# Designing a minibinder for an IrrE-like protein

A lone histidine sits on a helix at this target's binding site, among charged side chains and nonpolar patches. The target is an IrrE N-terminal-like domain-containing protein from unclassified Candidatus Saccharibacteria, and its partner is a 65-residue minibinder. All structures and binding changes here are computed predictions, not observations.

Target sequence: MQNNDSQNLLSRLKQQFPSLEFRQDELFFWSPSEHTVHFAGLGTATDKKQLIHEVGHALCGHRDYNRDIDLLKREREAWEKAKDLAGSFDITISTDFIEEALESYRDWLHQRSLCPTCSQVGIQETEHTYKCLLCSSQWRVNDARRCGLKRYKLTT

Starting binder: MSYAEKEKMRKKIRKLREYARRSKNPSFKRYLEEIAEEAEEQLESNKIKPELIETVNYLVELFEF

A model of the two together, with the target as the first chain:
């Protein structure tokens, strides 16, 4: 029964969005260059919501970004699109669910912005560089949005 | 920056402080408060950086959905 429901969702999404490719992978993500929605699984209610979320990115036309805060904005936009879409597939994505999903991105943004010298908040100046608002120290950040944080002090 | 542009930015900074007061996440609350504090300081000394303006604008947009 659940396996049939999972295949039914995927088949219905493919029918409704024939220009999107769908590919099973190790992680859930939208690839604009491949025009492909990647999904790690279909077996749980959370998997189904996450799949619809990635379709949300596709429907929003999300592509490259240069600022960490733009990622948070895009994640919210994709969840709101997914919430609107999910009703057509008899799936409910609540506001509480969306806020919980966004919480890790909020924590991630704050942690990347903390000055390694004085612990005050910094601001992103380039794709990979932050500068402290208080002491003007600079640091680089890796592009590992879903991996462990790495930050590298820059010579002052 | 014109008086009108500064007043528009002051309103946005006040919104950030309101969102921070409502936040249940201590980490993000601190983030919003520090951004608002620095934005106000730079705005009132007429030296607000474009990157900080952009950040304030993006944060306000997050809470206006």

Each design edits the incumbent, meaning the best binder so far.

## Design 1

True or false: E51S+E61Q is predicted to bind better than the starting binder? False, the two tie, and the edits are dropped.

In binder helix 3, E51 hardly reaches the target, whereas S51 hydrogen-bonds to target E125. Q61 gives up E61's salt bridge with target K73. The gain and loss may cancel, or neither may matter much.

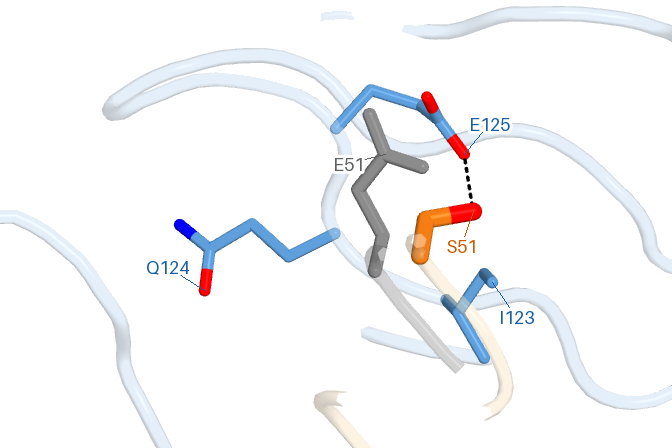
E51S near target I123, Q124 and E125, with the old side chain gray, the new one orange and target residues blue. Dashes in these pictures mark polar contacts in a single prediction; the text goes by what most predictions agree on, which may be fewer bonds.

## Design 2

Is N25Q+F65M predicted to bind worse than the incumbent? No, better, and it becomes the incumbent.

The binder's loop residue N25 hydrogen-bonds to target E103 and D107. The longer Q25 bonds to the target's E103 backbone, R106 and D107, and binder S27 gains a bond to D107 too. At the binder's tail, M65 rests against target R76 and E77, as F65 does. The richer polar network may explain the gain, but neither edit is tested alone.

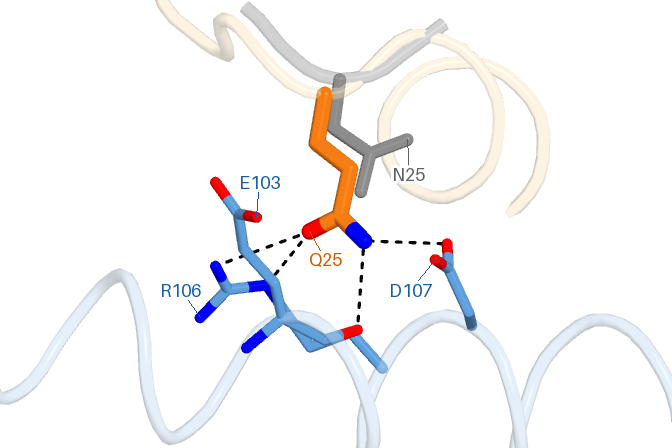
N25Q with target E103, R106 and D107.

## Design 3

What is the expected binding outcome of M65W? Likely impaired, so M65 stays.

Tryptophan keeps the contact with target R76 but trades E77 for E80. A rigid, bulky ring may fit among these long charged side chains less well than flexible methionine.

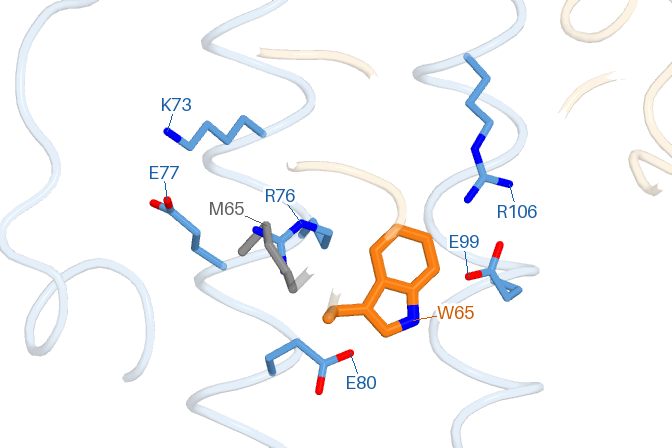
M65W with target residues including R76, E77 and E80.

## Design 4

Is Q25W+L62E a predicted gain, loss or neutral change for binding? A large loss, and both edits are discarded.

The binder cannot be placed reliably, so its new contacts are unknown. Tryptophan probably disrupts Q25's hydrogen bonds, while glutamate puts a charge where L62, in helix 3, nestles against target L72, K73 and R76. Either could be responsible.

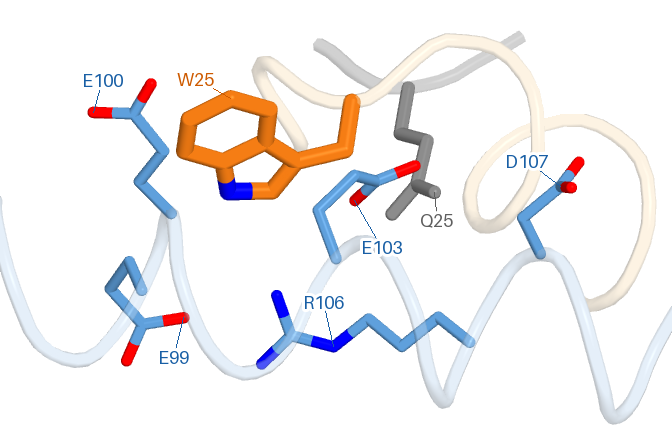
Q25W with target residues including E103, R106 and D107.

## Design 5

Would Y58I help or hurt the modelled interaction? Help, greatly, and I58 is carried forward.

In binder helix 3, Y58 lies against target I69. Isoleucine keeps that contact and adds target K73, while binder M65 now also reaches target E80. A compact, branched side chain may let the helix settle more snugly than the ring allows.

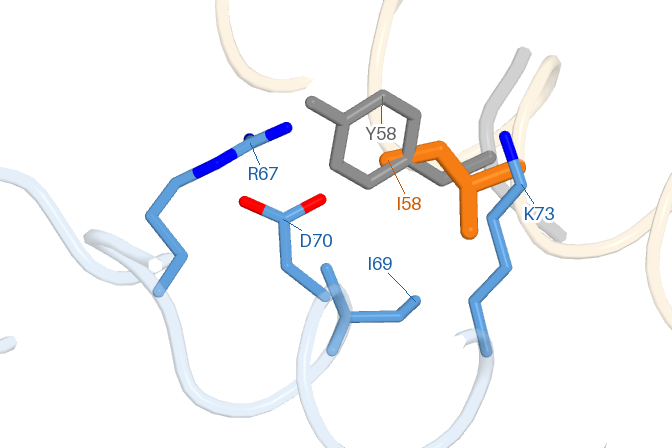
Y58I with target R67, I69, D70 and K73.

## Design 6

Is M65D predicted to bind less well than the incumbent? Yes, far less well, so methionine remains.

Aspartate forms a salt bridge with target R76 but loses methionine's packing across R76, E77 and E80. One charge pair apparently cannot replace that coverage, and the two target glutamates may repel the new acid.

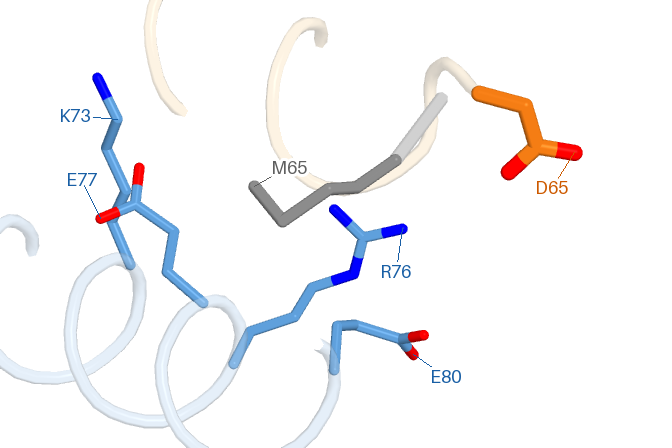
M65D with target K73, R76, E77 and E80.

## Design 7

True or false: Q25H+F28A+I35F is expected to outperform the incumbent? False, it falls far short and is set aside.

No dependable arrangement of the complex emerges. The edits replace Q25's hydrogen-bonding amide, remove the F28 ring that meets target L72 and R106, and add bulk where I35, also in helix 2, meets target V121. Their effects cannot be separated.

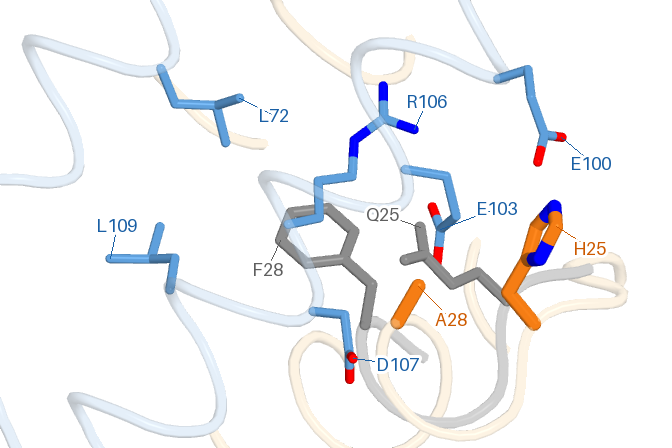
Q25H and F28A with target residues including L72, E103 and R106.

## Design 8

Is Q25Y worse in predicted binding than the incumbent? Yes, worse, and Q25 stays.

Tyrosine still lies against target E103 and R106 and finds a hydrogen bond to E100, but glutamine's bonds to the E103 backbone, R106 and D107 vanish. Binder contacts with target H110 also shift. This single edit suggests that the amide's network matters more than bulk.

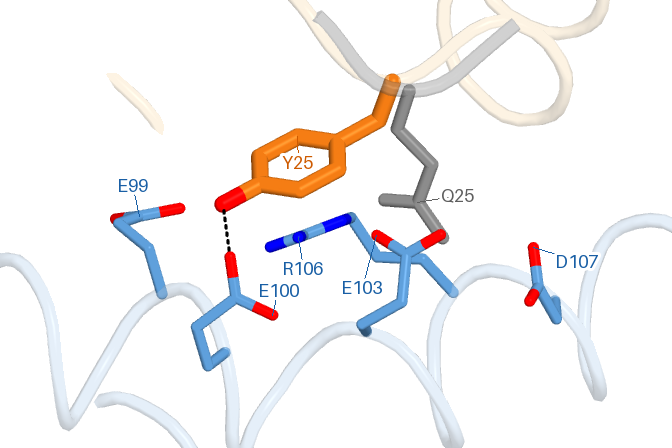
Q25Y with target residues including E100, E103, R106 and D107.

## Design 9

How is E54Q expected to bind? Likely comparably to the incumbent, which is retained.

In binder helix 3, E54 leans on target R67, while Q54 hydrogen-bonds to it. The negative charge seems dispensable here.

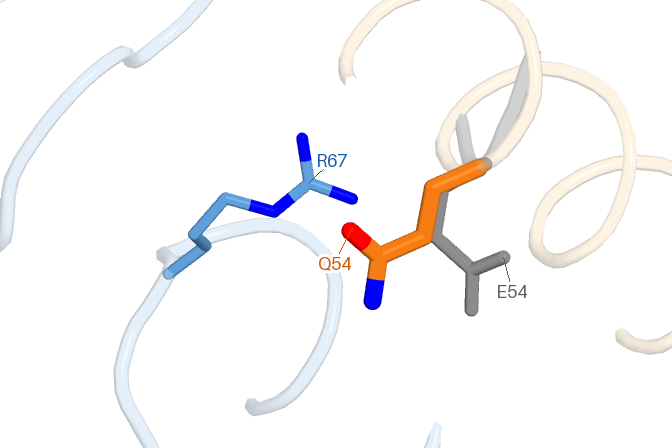
E54Q with target R67.

## Design 10

Does E34G+L62I count as a gain, a loss or neutral in computed binding? A gain, and both edits are kept.

In helix 2, G34 loses E34's hydrogen bond to the backbone of target V121 and most of its contact with that residue. I62 touches target L72, K73 and R76, just as leucine does. These contacts do not explain the improvement.

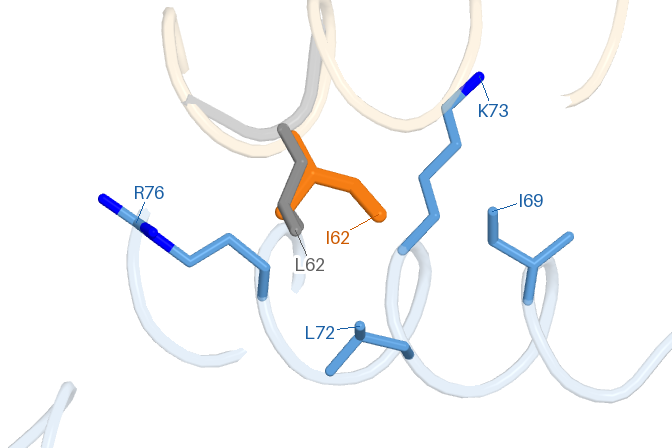
L62I with target I69, L72, K73 and R76.

## Design 11

Would G34E+I58Y help or hurt predicted binding? Hurt, so G34 and I58 remain.

E34 regains its bond to the target's V121 backbone. Y58 keeps target I69 but exchanges K73 for D70, and binder I62 loses touch with target R76. Design 5 makes tyrosine the likelier cause, though E34 may contribute.

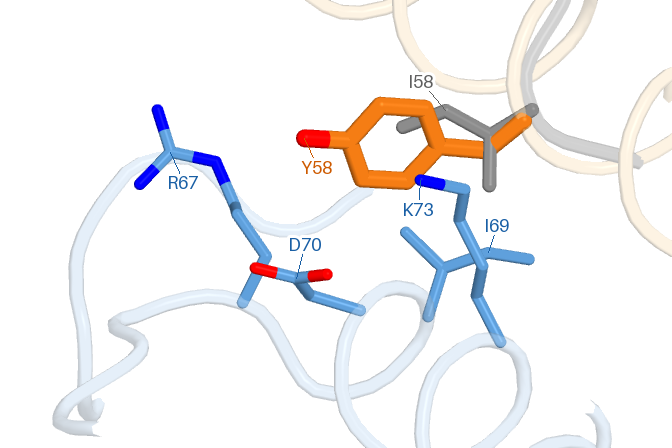
I58Y with target R67, I69, D70 and K73.

## Design 12

Is R30S+L59I expected to bind less well than the incumbent? No, about as well, and neither edit is adopted.

Binder position 30, in helix 2, only grazes target H110 with either side chain. In helix 3, I59 largely loses leucine's contact with target I69, but binder I62 picks up that residue, perhaps compensating.

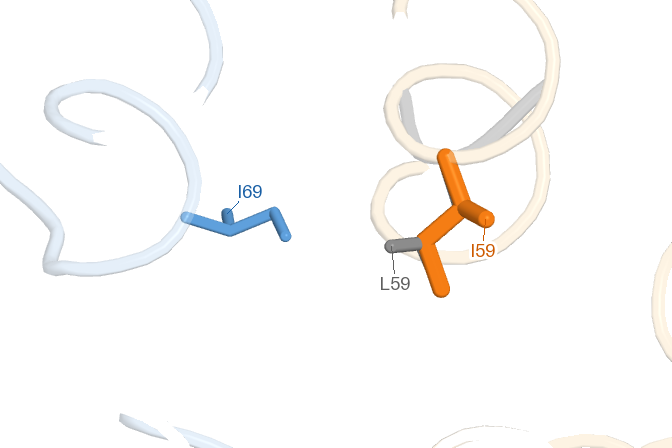
L59I with target I69.

## Design 13

True or false: I58E is predicted to outperform the incumbent? False, it underperforms, and I58 stays.

Glutamate still touches target I69 but loses K73 and brings a negative charge close to D70. Binder I62 also trades target R76 for I69. Repulsion and poorer packing are plausible causes.

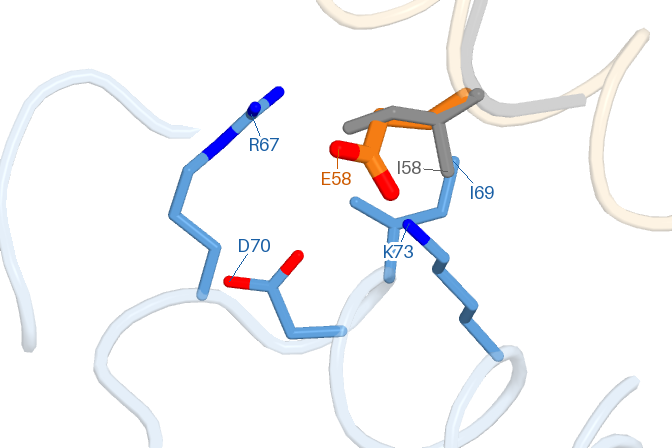
I58E with target R67, I69, D70 and K73.

## Design 14

Is R30S alone worse in modelled binding? No, it is comparable, and the incumbent stands.

Neither arginine nor serine does more than brush target H110, which probably explains why length and charge matter so little.

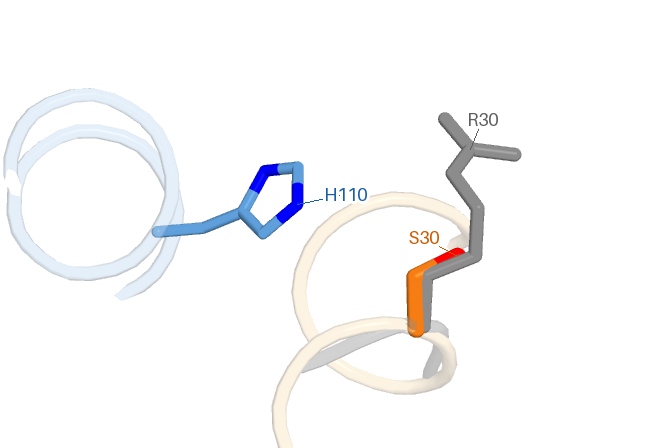
R30S with target H110.

## Design 15

What binding outcome is expected from E38N+I58T+F63L? Likely improved, making this the new incumbent.

T58 keeps target I69, gives up K73 and adds a hydrogen bond to R67. Threonine is branched like isoleucine but carries a hydroxyl, which may suit this partly polar spot. In helix 2, N38 touches target L133 as E38 does. In helix 3, L63 skims target R76, whereas F63 has no lasting contact.

Elsewhere, binder S27 gains a hydrogen bond to target H110, binder E54 loses a salt bridge with target R67, and binder I62 loses its packing against target R76. No single edit can take the credit.

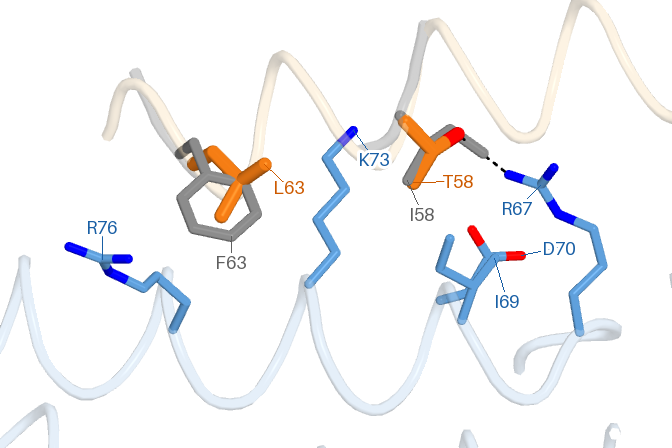
I58T and F63L with target residues including R67, I69 and R76.

## Design 16

Is I35K+Q42H a gain, a loss or neutral for predicted binding? Neutral, so the incumbent holds.

In helix 2, K35 preserves isoleucine's contact with target V121 and hydrogen-bonds to the G122 backbone. H42 settles against target L133, which Q42 scarcely reaches. Binder N38 gains a bond to the target's V121 backbone, but binder L52 loses target L133, possibly offsetting these additions.

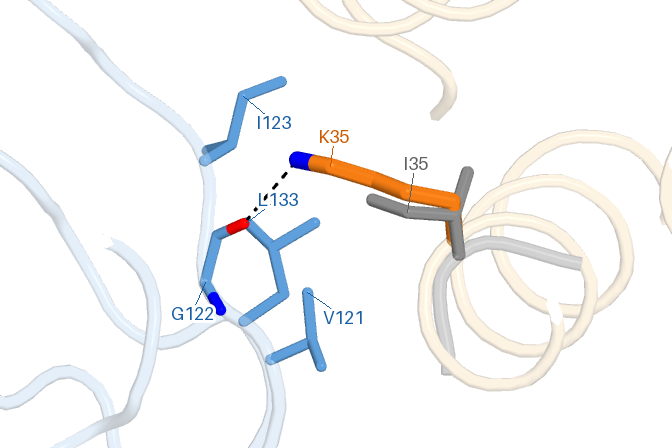
I35K with target V121, G122, I123 and L133.

## Design 17

Would Y31R+Q42N+M65E help or hurt the computed interaction? Hurt, severely, and none is kept.

The binder's position is too uncertain to assign contacts. In the incumbent, Y31 of helix 2 spans target L109, H110, S113 and V121, a largely nonpolar patch that arginine may suit poorly. M65E puts an acid at the tail, recalling design 6, while Q42 has little contact to lose. The first two are the likelier causes, but neither is isolated.

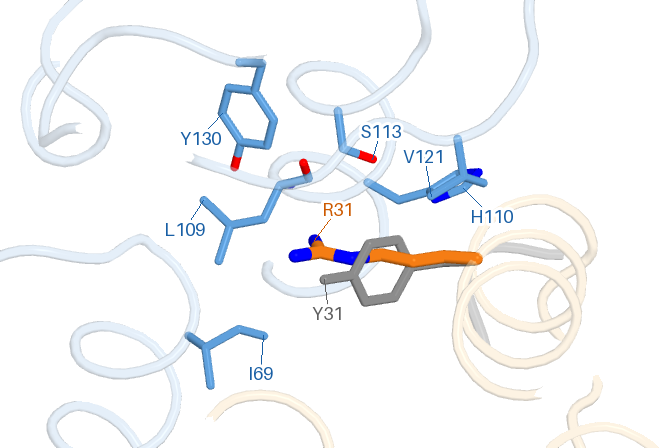
Y31R with target residues including L109, H110, S113 and V121.

## What this target wants

Design 15 is the overall best, with predicted binding far better than the start and a confidently modelled interface. It carries N25Q+E34G+E38N+I58T+L62I+F63L+F65M.

Final binder: MSYAEKEKMRKKIRKLREYARRSKQPSFKRYLEGIAENAEEQLESNKIKPELIETVNTLVEILEM

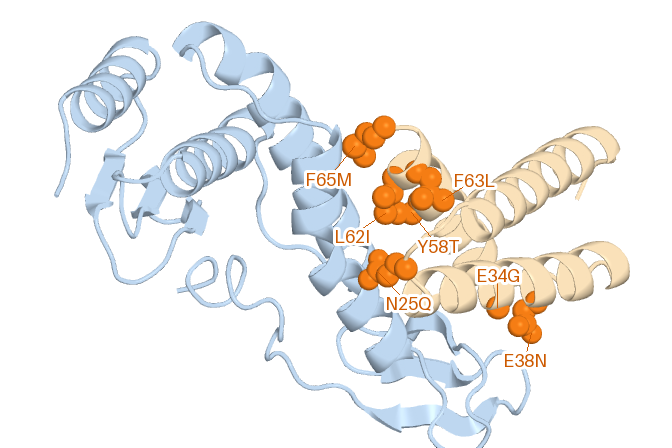
The final complex, with the target pale blue, the binder pale orange and side chains that differ from the start as orange spheres.

The predictions favor glutamine at binder position 25, hydrogen-bonding around target E103 and R106, alongside S27 bonded to target D107 and H110. The binder's F28 and Y31 rings cover target R106 and the H110 patch. Both seem worth keeping, although they are only replaced alongside other edits. Binder I35, N38 and L52 cover the nonpolar stretch formed by target V121, I123 and L133.

Along helix 3, the predictions favor a compact, branched residue at 58, threonine or isoleucine, against target I69. They also favor an aliphatic residue at 62 against target L72 and K73, and flexible methionine at the tail across target R76, E77 and E80. Binder positions 30 and 54 tolerate the changes tried.

The predictions argue against aromatic rings at 25, tyrosine or glutamate at 58, and tryptophan or an acid at 65. The target's basic residues have acidic neighbors, so an added negative charge can cost more than it gains, especially where it replaces broad packing.